Shaping a nanobody against a DUF3343 protein

Our target is a DUF3343 domain-containing protein from a Clostridiaceae bacterium, and the sequence we use may be just one domain of it.

Target: MKTYLITFSQTSQAIRGEGLLLDRGLSVKVIPLPSQIGAGCGICFRIQASELEEAGHCLREAGIEDIGIYEKTPKGYKEIER

The binder is a nanobody of 124 residues, numbered sequentially along the chain rather than by an antibody scheme.

Starting design: QVQLVESGGGLVQTGDSLRLSCAASGRLFGILLMGWFRQAPGKERELVAAIIIVNGSTYYADFAKGRFTISRDNAKNMLYLRMSSLKPEDTAVYYCAALQYYTDDSGEYSPWYWGQGTQVTVSS

The predicted pose of the binder on its target:
């Protein structure tokens, strides 16, 4: 079971994005941005791999496009292509 | 459990200034963000301003930039919103909010807490 992080450039995008994903019934958790990730607004989402594609589409449809996606790995985090 | 209590709202005139206060109490460890939201009748609640606790950065909605200032007093567990150059469009209920993150034996939790709101009415 892989988990991913969705990061945001602005706080307003993260707050709006959480509401949108929860309205879609997605299992998003808001967590502090890990220190290993140098770009982002200080908070991010943790989400299951099975829901990542739908979450990405939901955010893009709402105009929230400046996001980062990271995979949790044994050694930290690895940014992946959107 | 985080409790948030707003104060300082009221009836003011266009051009006036007003300072809202929010007293935070309870289990305050792990607060990631504190902020102010507002909701006018018939409209959705919208973010006004926020402080990210871990790095101290602030965010302002476009309508608030240049007119509103968010600040925090750690020693007193207070959040403030100083509003200047108030307009009738600023009439709303203003809510203090906090986003917390913590873990315990049962797992991870990232709840939002909300105050009861304080009414700000700006007459023309």
């Amino acid at each position: 079971m892989k988990t991913y992080l969705i990061t945001f450039s602005q706080t307003s995008q993260a707050i709006r994005g959480e509401g949108l994903l929860l309205d879609r019934g997605l299992s998003v958790k808001v967590i502090p941005l890990p220190s290993q990730i140098g770009a982002g607004c200080g908070i991010c989402f943790r989400i299951q791999a099975s829901e990542l594609e739908e979450a990405g589409h939901c955010l893009r449809e709402a105009g929230i496009e400046d996001i980062g996606i990271y995979e949790k790995t044994p050694k930290g985090y690895k940014e992946i292509e959107r | 459990q985080v409790q948030l209590v707003e104060s300082g709202g009221g009836l003011v005139q266009t051009g006036d200034s007003l300072r809202l206060s929010c007293a935070a109490s309870g289990r305050l460890f792990g607060i990631l963000l504190m902020g102010w939201f507002r909701q006018a009748p018939g409209k959705e609640r919208e973010l006004v301003a926020a402080i990210i606790i871990v790095n101290g950065s602030t965010y302002y909605a476009d309508f608030a930039k240049g007119r509103f200032t968010i600040s925090r007093d750690n020693a007193k567990n207070m959040l403030y919103l100083r509003m200047s150059s108030l307009k009738p469009e600023d009439t709303a209920v203003y809510y203090c909010a906090a986003l917390q993150y913590y873990t315990d034996d049962s797992g991870e939790y990232s709840p939002w807490y909300w105050g009861q709101g304080t009414q700000v009415t700006v007459s023309s």

The site on the target spans helical residues T11, S12, I15 and E18, strand residues K29, V30, I31, P32, I43 and R46, and loop residues Q10 and G42. At the start, the nanobody's framework F37 and L47 and its CDR2 Y59 cover the helical side, while CDR1 and much of CDR3 face the strands.

Every structure here is predicted, and every binding outcome is computed from those structures rather than measured. Each step swaps nanobody residues in the best design so far, which we call the parent.

We begin in CDR3 with E108D/W112T. E108 makes a salt bridge with the target's R46, and W112 rests on the target's I15 while hydrogen bonding to E18. Predicted binding is far weaker, and no reliable pose emerges. Aspartate keeps the charge with less reach, and threonine gives up a broad ring, but this pair cannot tell us which matters.

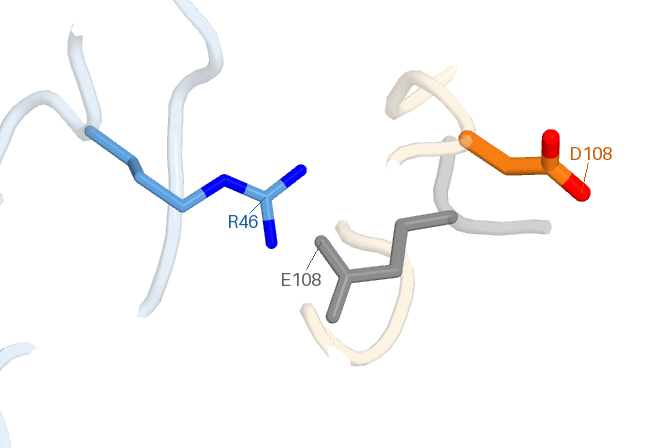
E108D beside the target's R46, with the old side chain in gray, the new one in orange and target residues in blue. Throughout, dashed lines are the polar contacts of just the one model drawn; the discussion ignores those that don't recur across predictions.

Next is L32Y/L33W in CDR1. The binder's L32 lies against the target's I31, P32 and I43, and its L33 only grazes T11, I15 and I43. The predicted effect is strongly negative, with no dependable placement of the nanobody. The aromatic rings may be too bulky here, though either swap could be responsible.

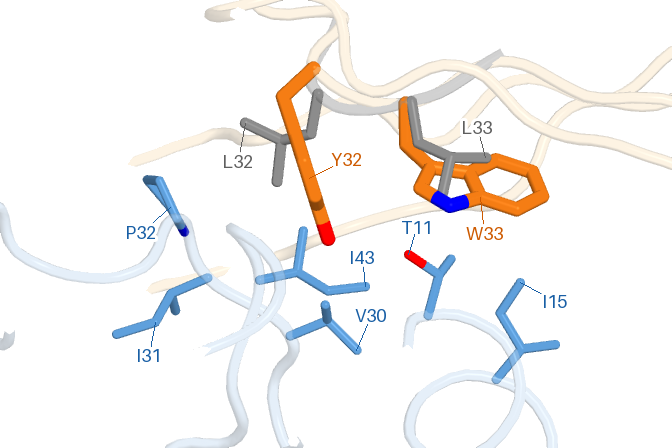
L32Y/L33W, laid onto the parent's pose, with target T11, I15, V30, I31, P32 and I43.

Back in CDR3, we try Y101F/S110F. Y101 sits on the target's I31 and P32, while S110 touches the target's V30 and hydrogen bonds to its backbone. This variant is predicted to bind much more weakly, and its pose is uncertain. Both positions lose a hydroxyl, and position 110 also grows considerably, so the cause remains open.

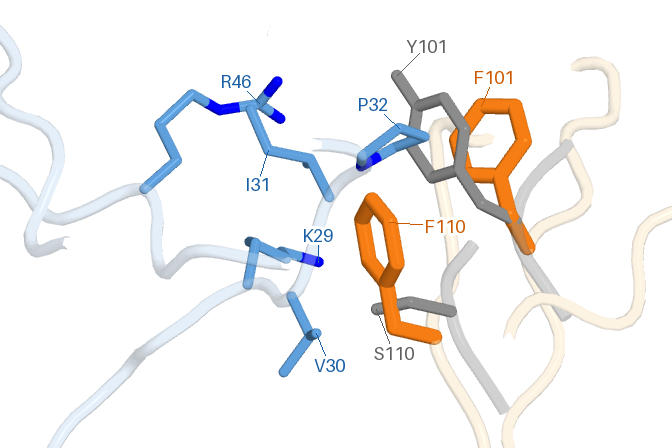
Y101F/S110F near target K29, V30, I31, P32 and R46.

Now take W112T alone, replacing the tryptophan that meets the target's I15 and E18. Predicted binding falls steeply, and the model finds no convincing complex. Tryptophan offers both a large nonpolar face and a ring NH for a carboxylate, and threonine is probably too short to do either job.

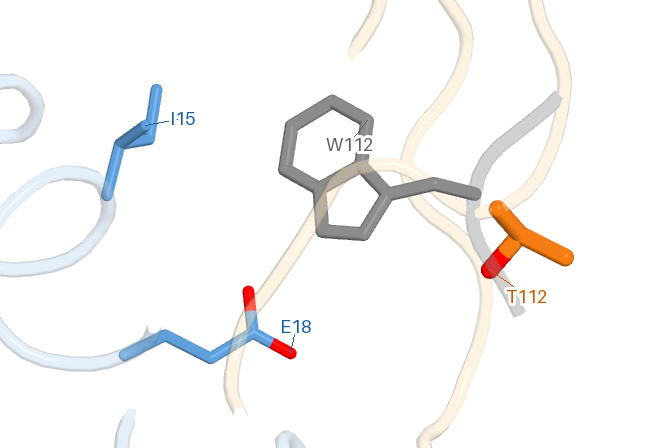
W112T, laid onto the parent's pose, beside target I15 and E18.

The next swap is L99V, at a CDR3 leucine that leans on the target's V30. The predicted effect is large and negative, leaving no trustworthy pose. Valine is still hydrophobic, but it is shorter and branches nearer the backbone, so this contact seems to depend on shape as well.

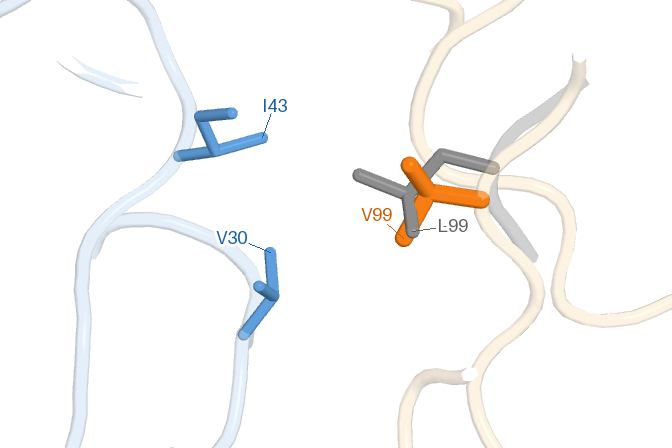
L99V with the target's V30 and I43.

L99Y puts a larger side chain at that same contact with the target's V30. Predicted binding is much weaker, again without a settled pose. A rigid ring with a polar tip may not fit the space that leucine fills.

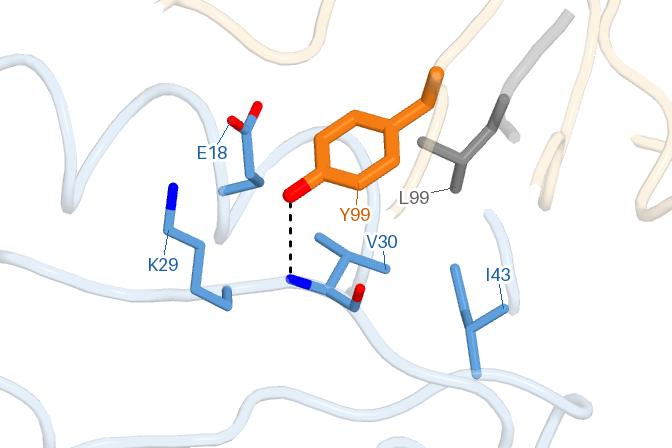
L99Y among target E18, K29, V30 and I43.

With S110A, we remove the hydroxyl that bonds to the backbone of the target's V30. The design is predicted to bind more weakly. Alanine only brushes the target's E18 and V30, and the hydrogen bond is gone, which suggests that a polar group here helps hold CDR3 against the strand.

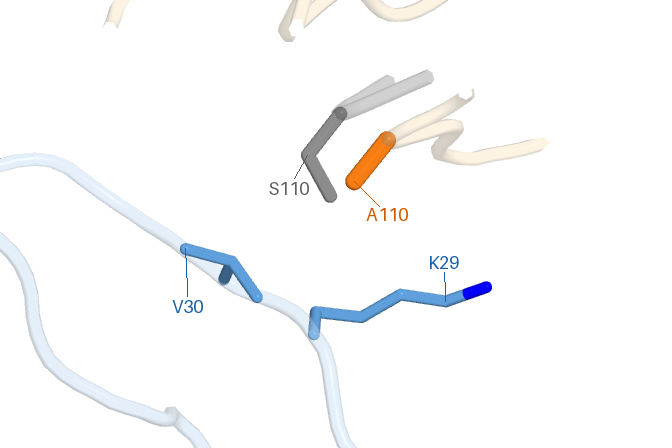
S110A next to the target's K29 and V30.

L99E brings a negative charge to the leucine's place against the target's V30. The predicted effect is sharply negative, and the nanobody cannot be placed with confidence. Burying a carboxylate against valine is likely costly. Smaller, larger and charged replacements all point to a close fit for leucine.

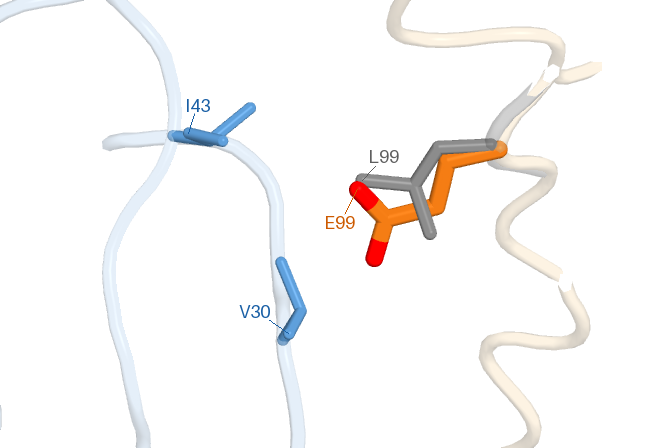
L99E, laid onto the parent's pose, with target V30 and I43.

Then comes S110F by itself, at the serine bonded to the target's V30 backbone. Predicted binding is far weaker, with no credible pose. Phenylalanine cannot make that bond and probably crowds the strand too. This swap alone is enough to give a loss like that predicted for Y101F/S110F, so we cannot judge Y101F from that pair.

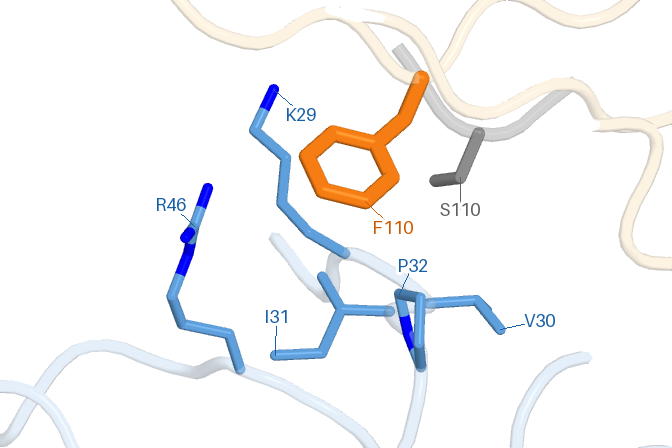
S110F facing target K29, V30, I31, P32 and R46.

Consider L28T/W112T. L28, in CDR1, has no consistent contact with the target, whereas W112 engages the target's I15 and E18. The variant is predicted to bind more weakly. Neither threonine holds a steady contact. The binder's F37 and L47 lose their packing on the target's I15 and S12, and Y59 loses its bond to S12, while the binder's L32 gains V30 and its I52 gains C41 and I43. Tryptophan therefore seems to support the helical side as a whole. The contacts do not explain why the drop is milder than with W112T alone.

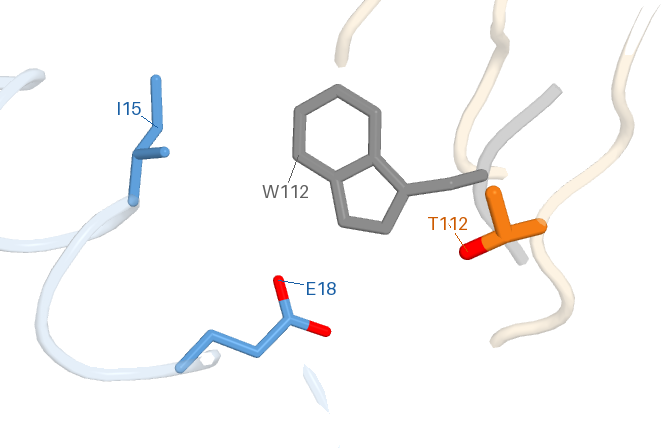
W112T with the target's I15 and E18.

L32I changes only the branching of the CDR1 residue that touches the target's I31, P32 and I43. Predicted binding is stronger, and this design becomes the parent. Isoleucine keeps close packing only with P32, so the contacts do not account for the gain. Its more restricted side chain may simply sit better there.

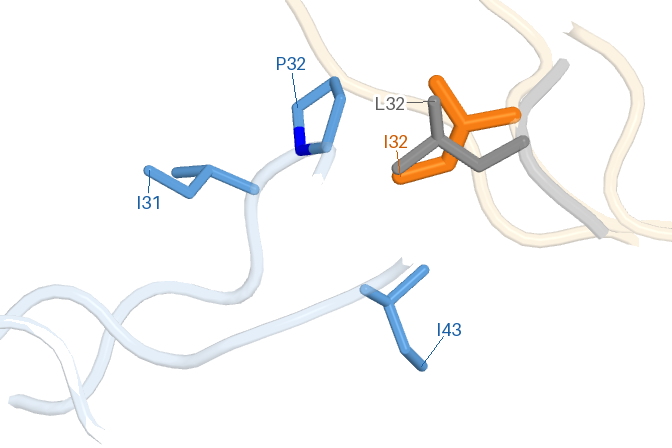
L32I against target I31, P32 and I43.

From this parent, I32A trims the side chain resting on the target's P32. The predicted effect is negative. Alanine scarcely reaches the target's V30 and I43, and the pose shifts. The binder's L33, Y101 and Y102 pick up the target's I15, V30 and K29, respectively, but L47 and Y59 lose their packing and hydrogen bond to S12, and E108 loses its salt bridge to R46. Some bulk at position 32 appears to keep the nanobody aligned.

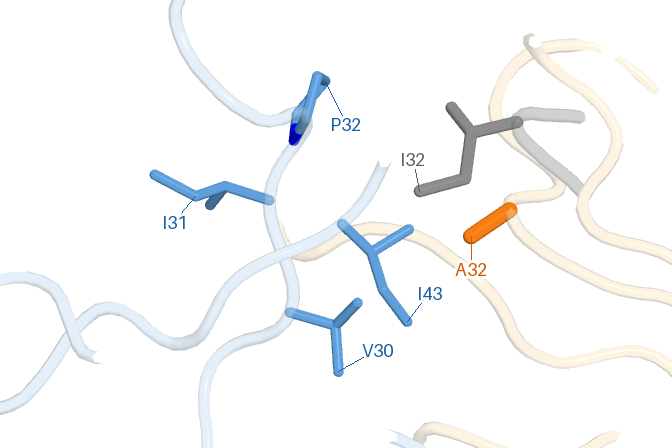
I32A near target V30, I31, P32 and I43.

S110N offers an amide in place of the hydroxyl bonded to the target's V30 backbone. This design is predicted to bind more tightly, so it takes over as parent, carrying L32I/S110N. Asparagine preserves the bond and packs against both K29 and V30. The binder's I32 also gains the target's V30 and its I52 gains I43, although Y101 slips off P32. A slightly longer polar residue probably adds contact without sacrificing the bond that alanine and phenylalanine cannot make.

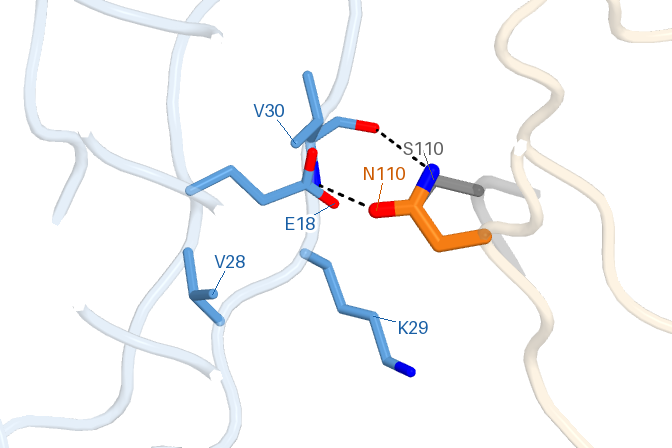
S110N alongside target E18, V28, K29 and V30.

We turn to Y101L. In this parent, Y101 packs against the target's I31 and hydrogen bonds to R46. Predicted binding is essentially unchanged, and we keep the parent. Leucine makes only glancing contact with the target's V30 and I31, so tyrosine's ring and hydrogen bond both seem dispensable here.

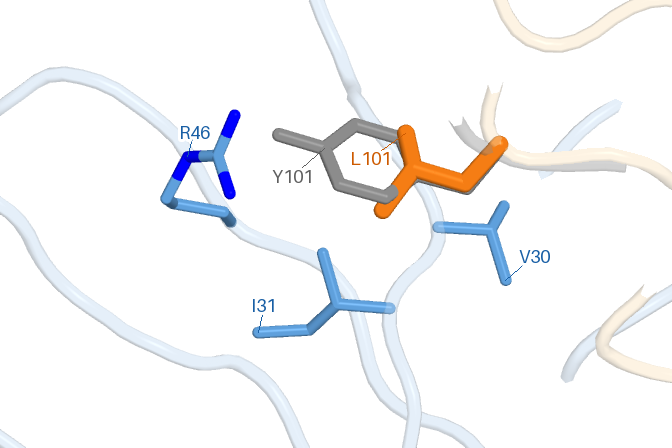
Y101L with target V30, I31 and R46.

Y101K/N110T replaces the tyrosine at the target's I31 and R46, together with the asparagine at its K29 and V30. The predicted effect is heavily negative. Lysine finds no lasting contact, while threonine keeps the packing and backbone bond at V30 but not the K29 contact. The binder's I32, I52 and E108 also lose packing on the target's V30, I43 and K29, respectively. A positive charge near R46 may be unfavorable, but we cannot separate it from the threonine.

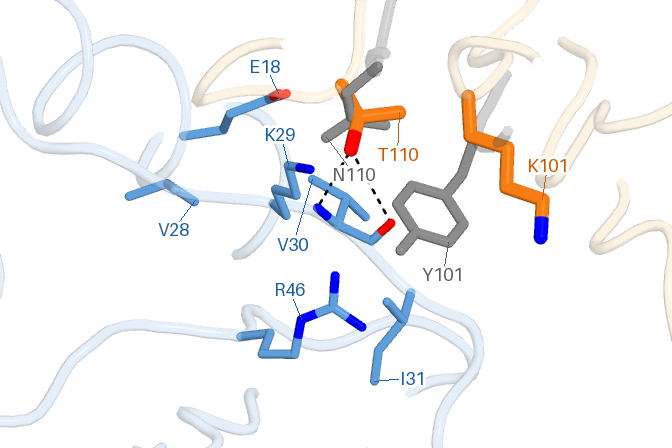
Y101K/N110T among target E18, V28, K29, V30, I31 and R46.

In I32F/Y101G, we change the isoleucine now lying across the target's V30, I31 and P32, and the tyrosine that meets I31 and R46. Predicted binding is much weaker, and no clear pose remains. Phenylalanine could crowd the strand, and glycine could leave a gap or loosen CDR3. Neither is tested alone.

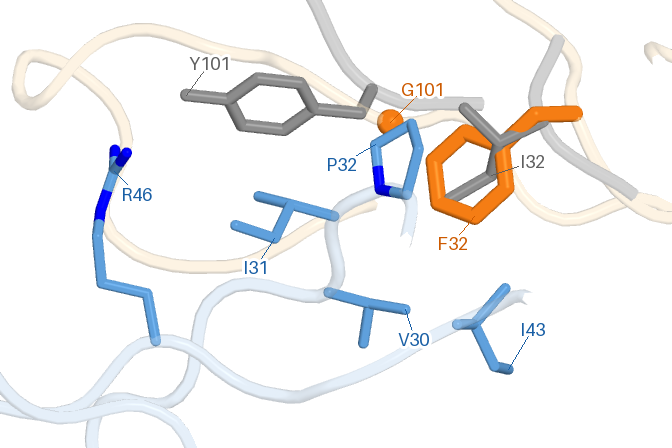
I32F/Y101G by target V30, I31, P32, I43 and R46.

V54L/Y101E pairs a swap in CDR2, where V54 just skims the target's P32 and G42, with another at the tyrosine on I31 and R46. The variant is predicted to bind far more weakly. L54 lightly touches the target's L33, and E101 packs on P32 without bridging to R46. The binder's Y102 gains the target's K29, but E108 loses both its K29 packing and its R46 salt bridge. A second acid may disturb E108, though the leucine could contribute too.

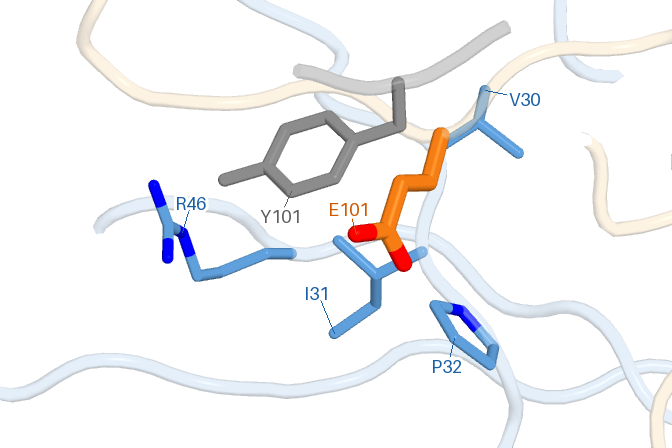
Y101E near target V30, I31, P32 and R46.

V54S/Y101W changes the same valine at the fringe of the target's P32 and G42, and the same tyrosine on I31 and R46. The predicted effect is positive, and both swaps are kept. S54 stays at the fringe. W101 gives up the R46 hydrogen bond but covers I31 and P32, and the binder's E108 gains a backbone hydrogen bond with the target's K29. A broad ring plausibly suits this nonpolar patch, although neither swap can take the credit alone.

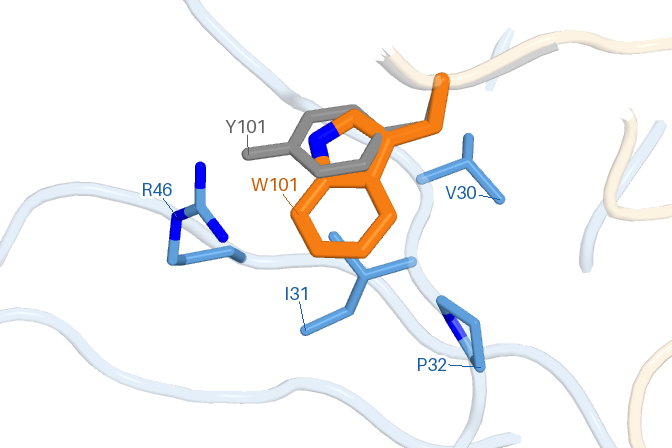
Y101W with target V30, I31, P32 and R46.

That design, L32I/V54S/Y101W/S110N, is the best overall. It is predicted to bind much more tightly than the start, and its modelled interface is confident.

Final design: QVQLVESGGGLVQTGDSLRLSCAASGRLFGIILMGWFRQAPGKERELVAAIIISNGSTYYADFAKGRFTISRDNAKNMLYLRMSSLKPEDTAVYYCAALQWYTDDSGEYNPWYWGQGTQVTVSS

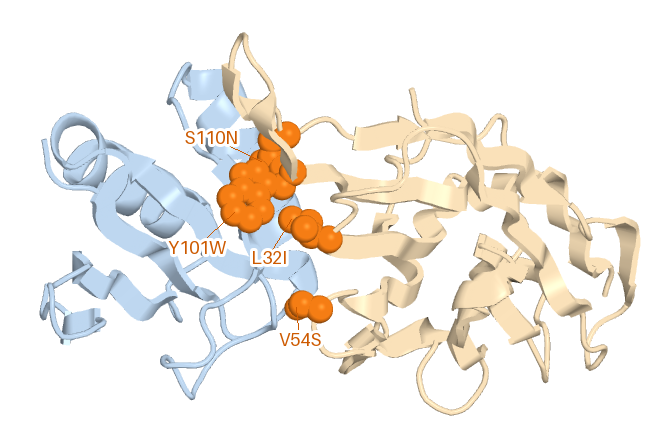
The final complex, with the target in pale blue, the binder in pale orange and side chains that differ from the start as orange spheres.

So what does this target want from a binder? Along its V30, I31 and P32, the predictions favor well-fitted hydrophobic residues: isoleucine at binder position 32, leucine at 99, and tryptophan at 101, at least alongside S54. At 110 they favor a compact polar residue that bonds to the target's V30 backbone, with asparagine also reaching K29. On the helical side, they favor W112 spanning the target's I15 and E18.

The best design also keeps the binder's E108 paired with the target's R46, I52 on G42 and I43, and F37, L47 and Y59 over the patch around S12 and I15, though none of these is tested individually.

The predictions argue against valine, tyrosine or glutamate at 99, alanine or phenylalanine at 110, alanine at 32, and threonine at 112. Aromatics at 32, and charge or glycine at 101, also look unfavorable, but that evidence comes only from paired swaps.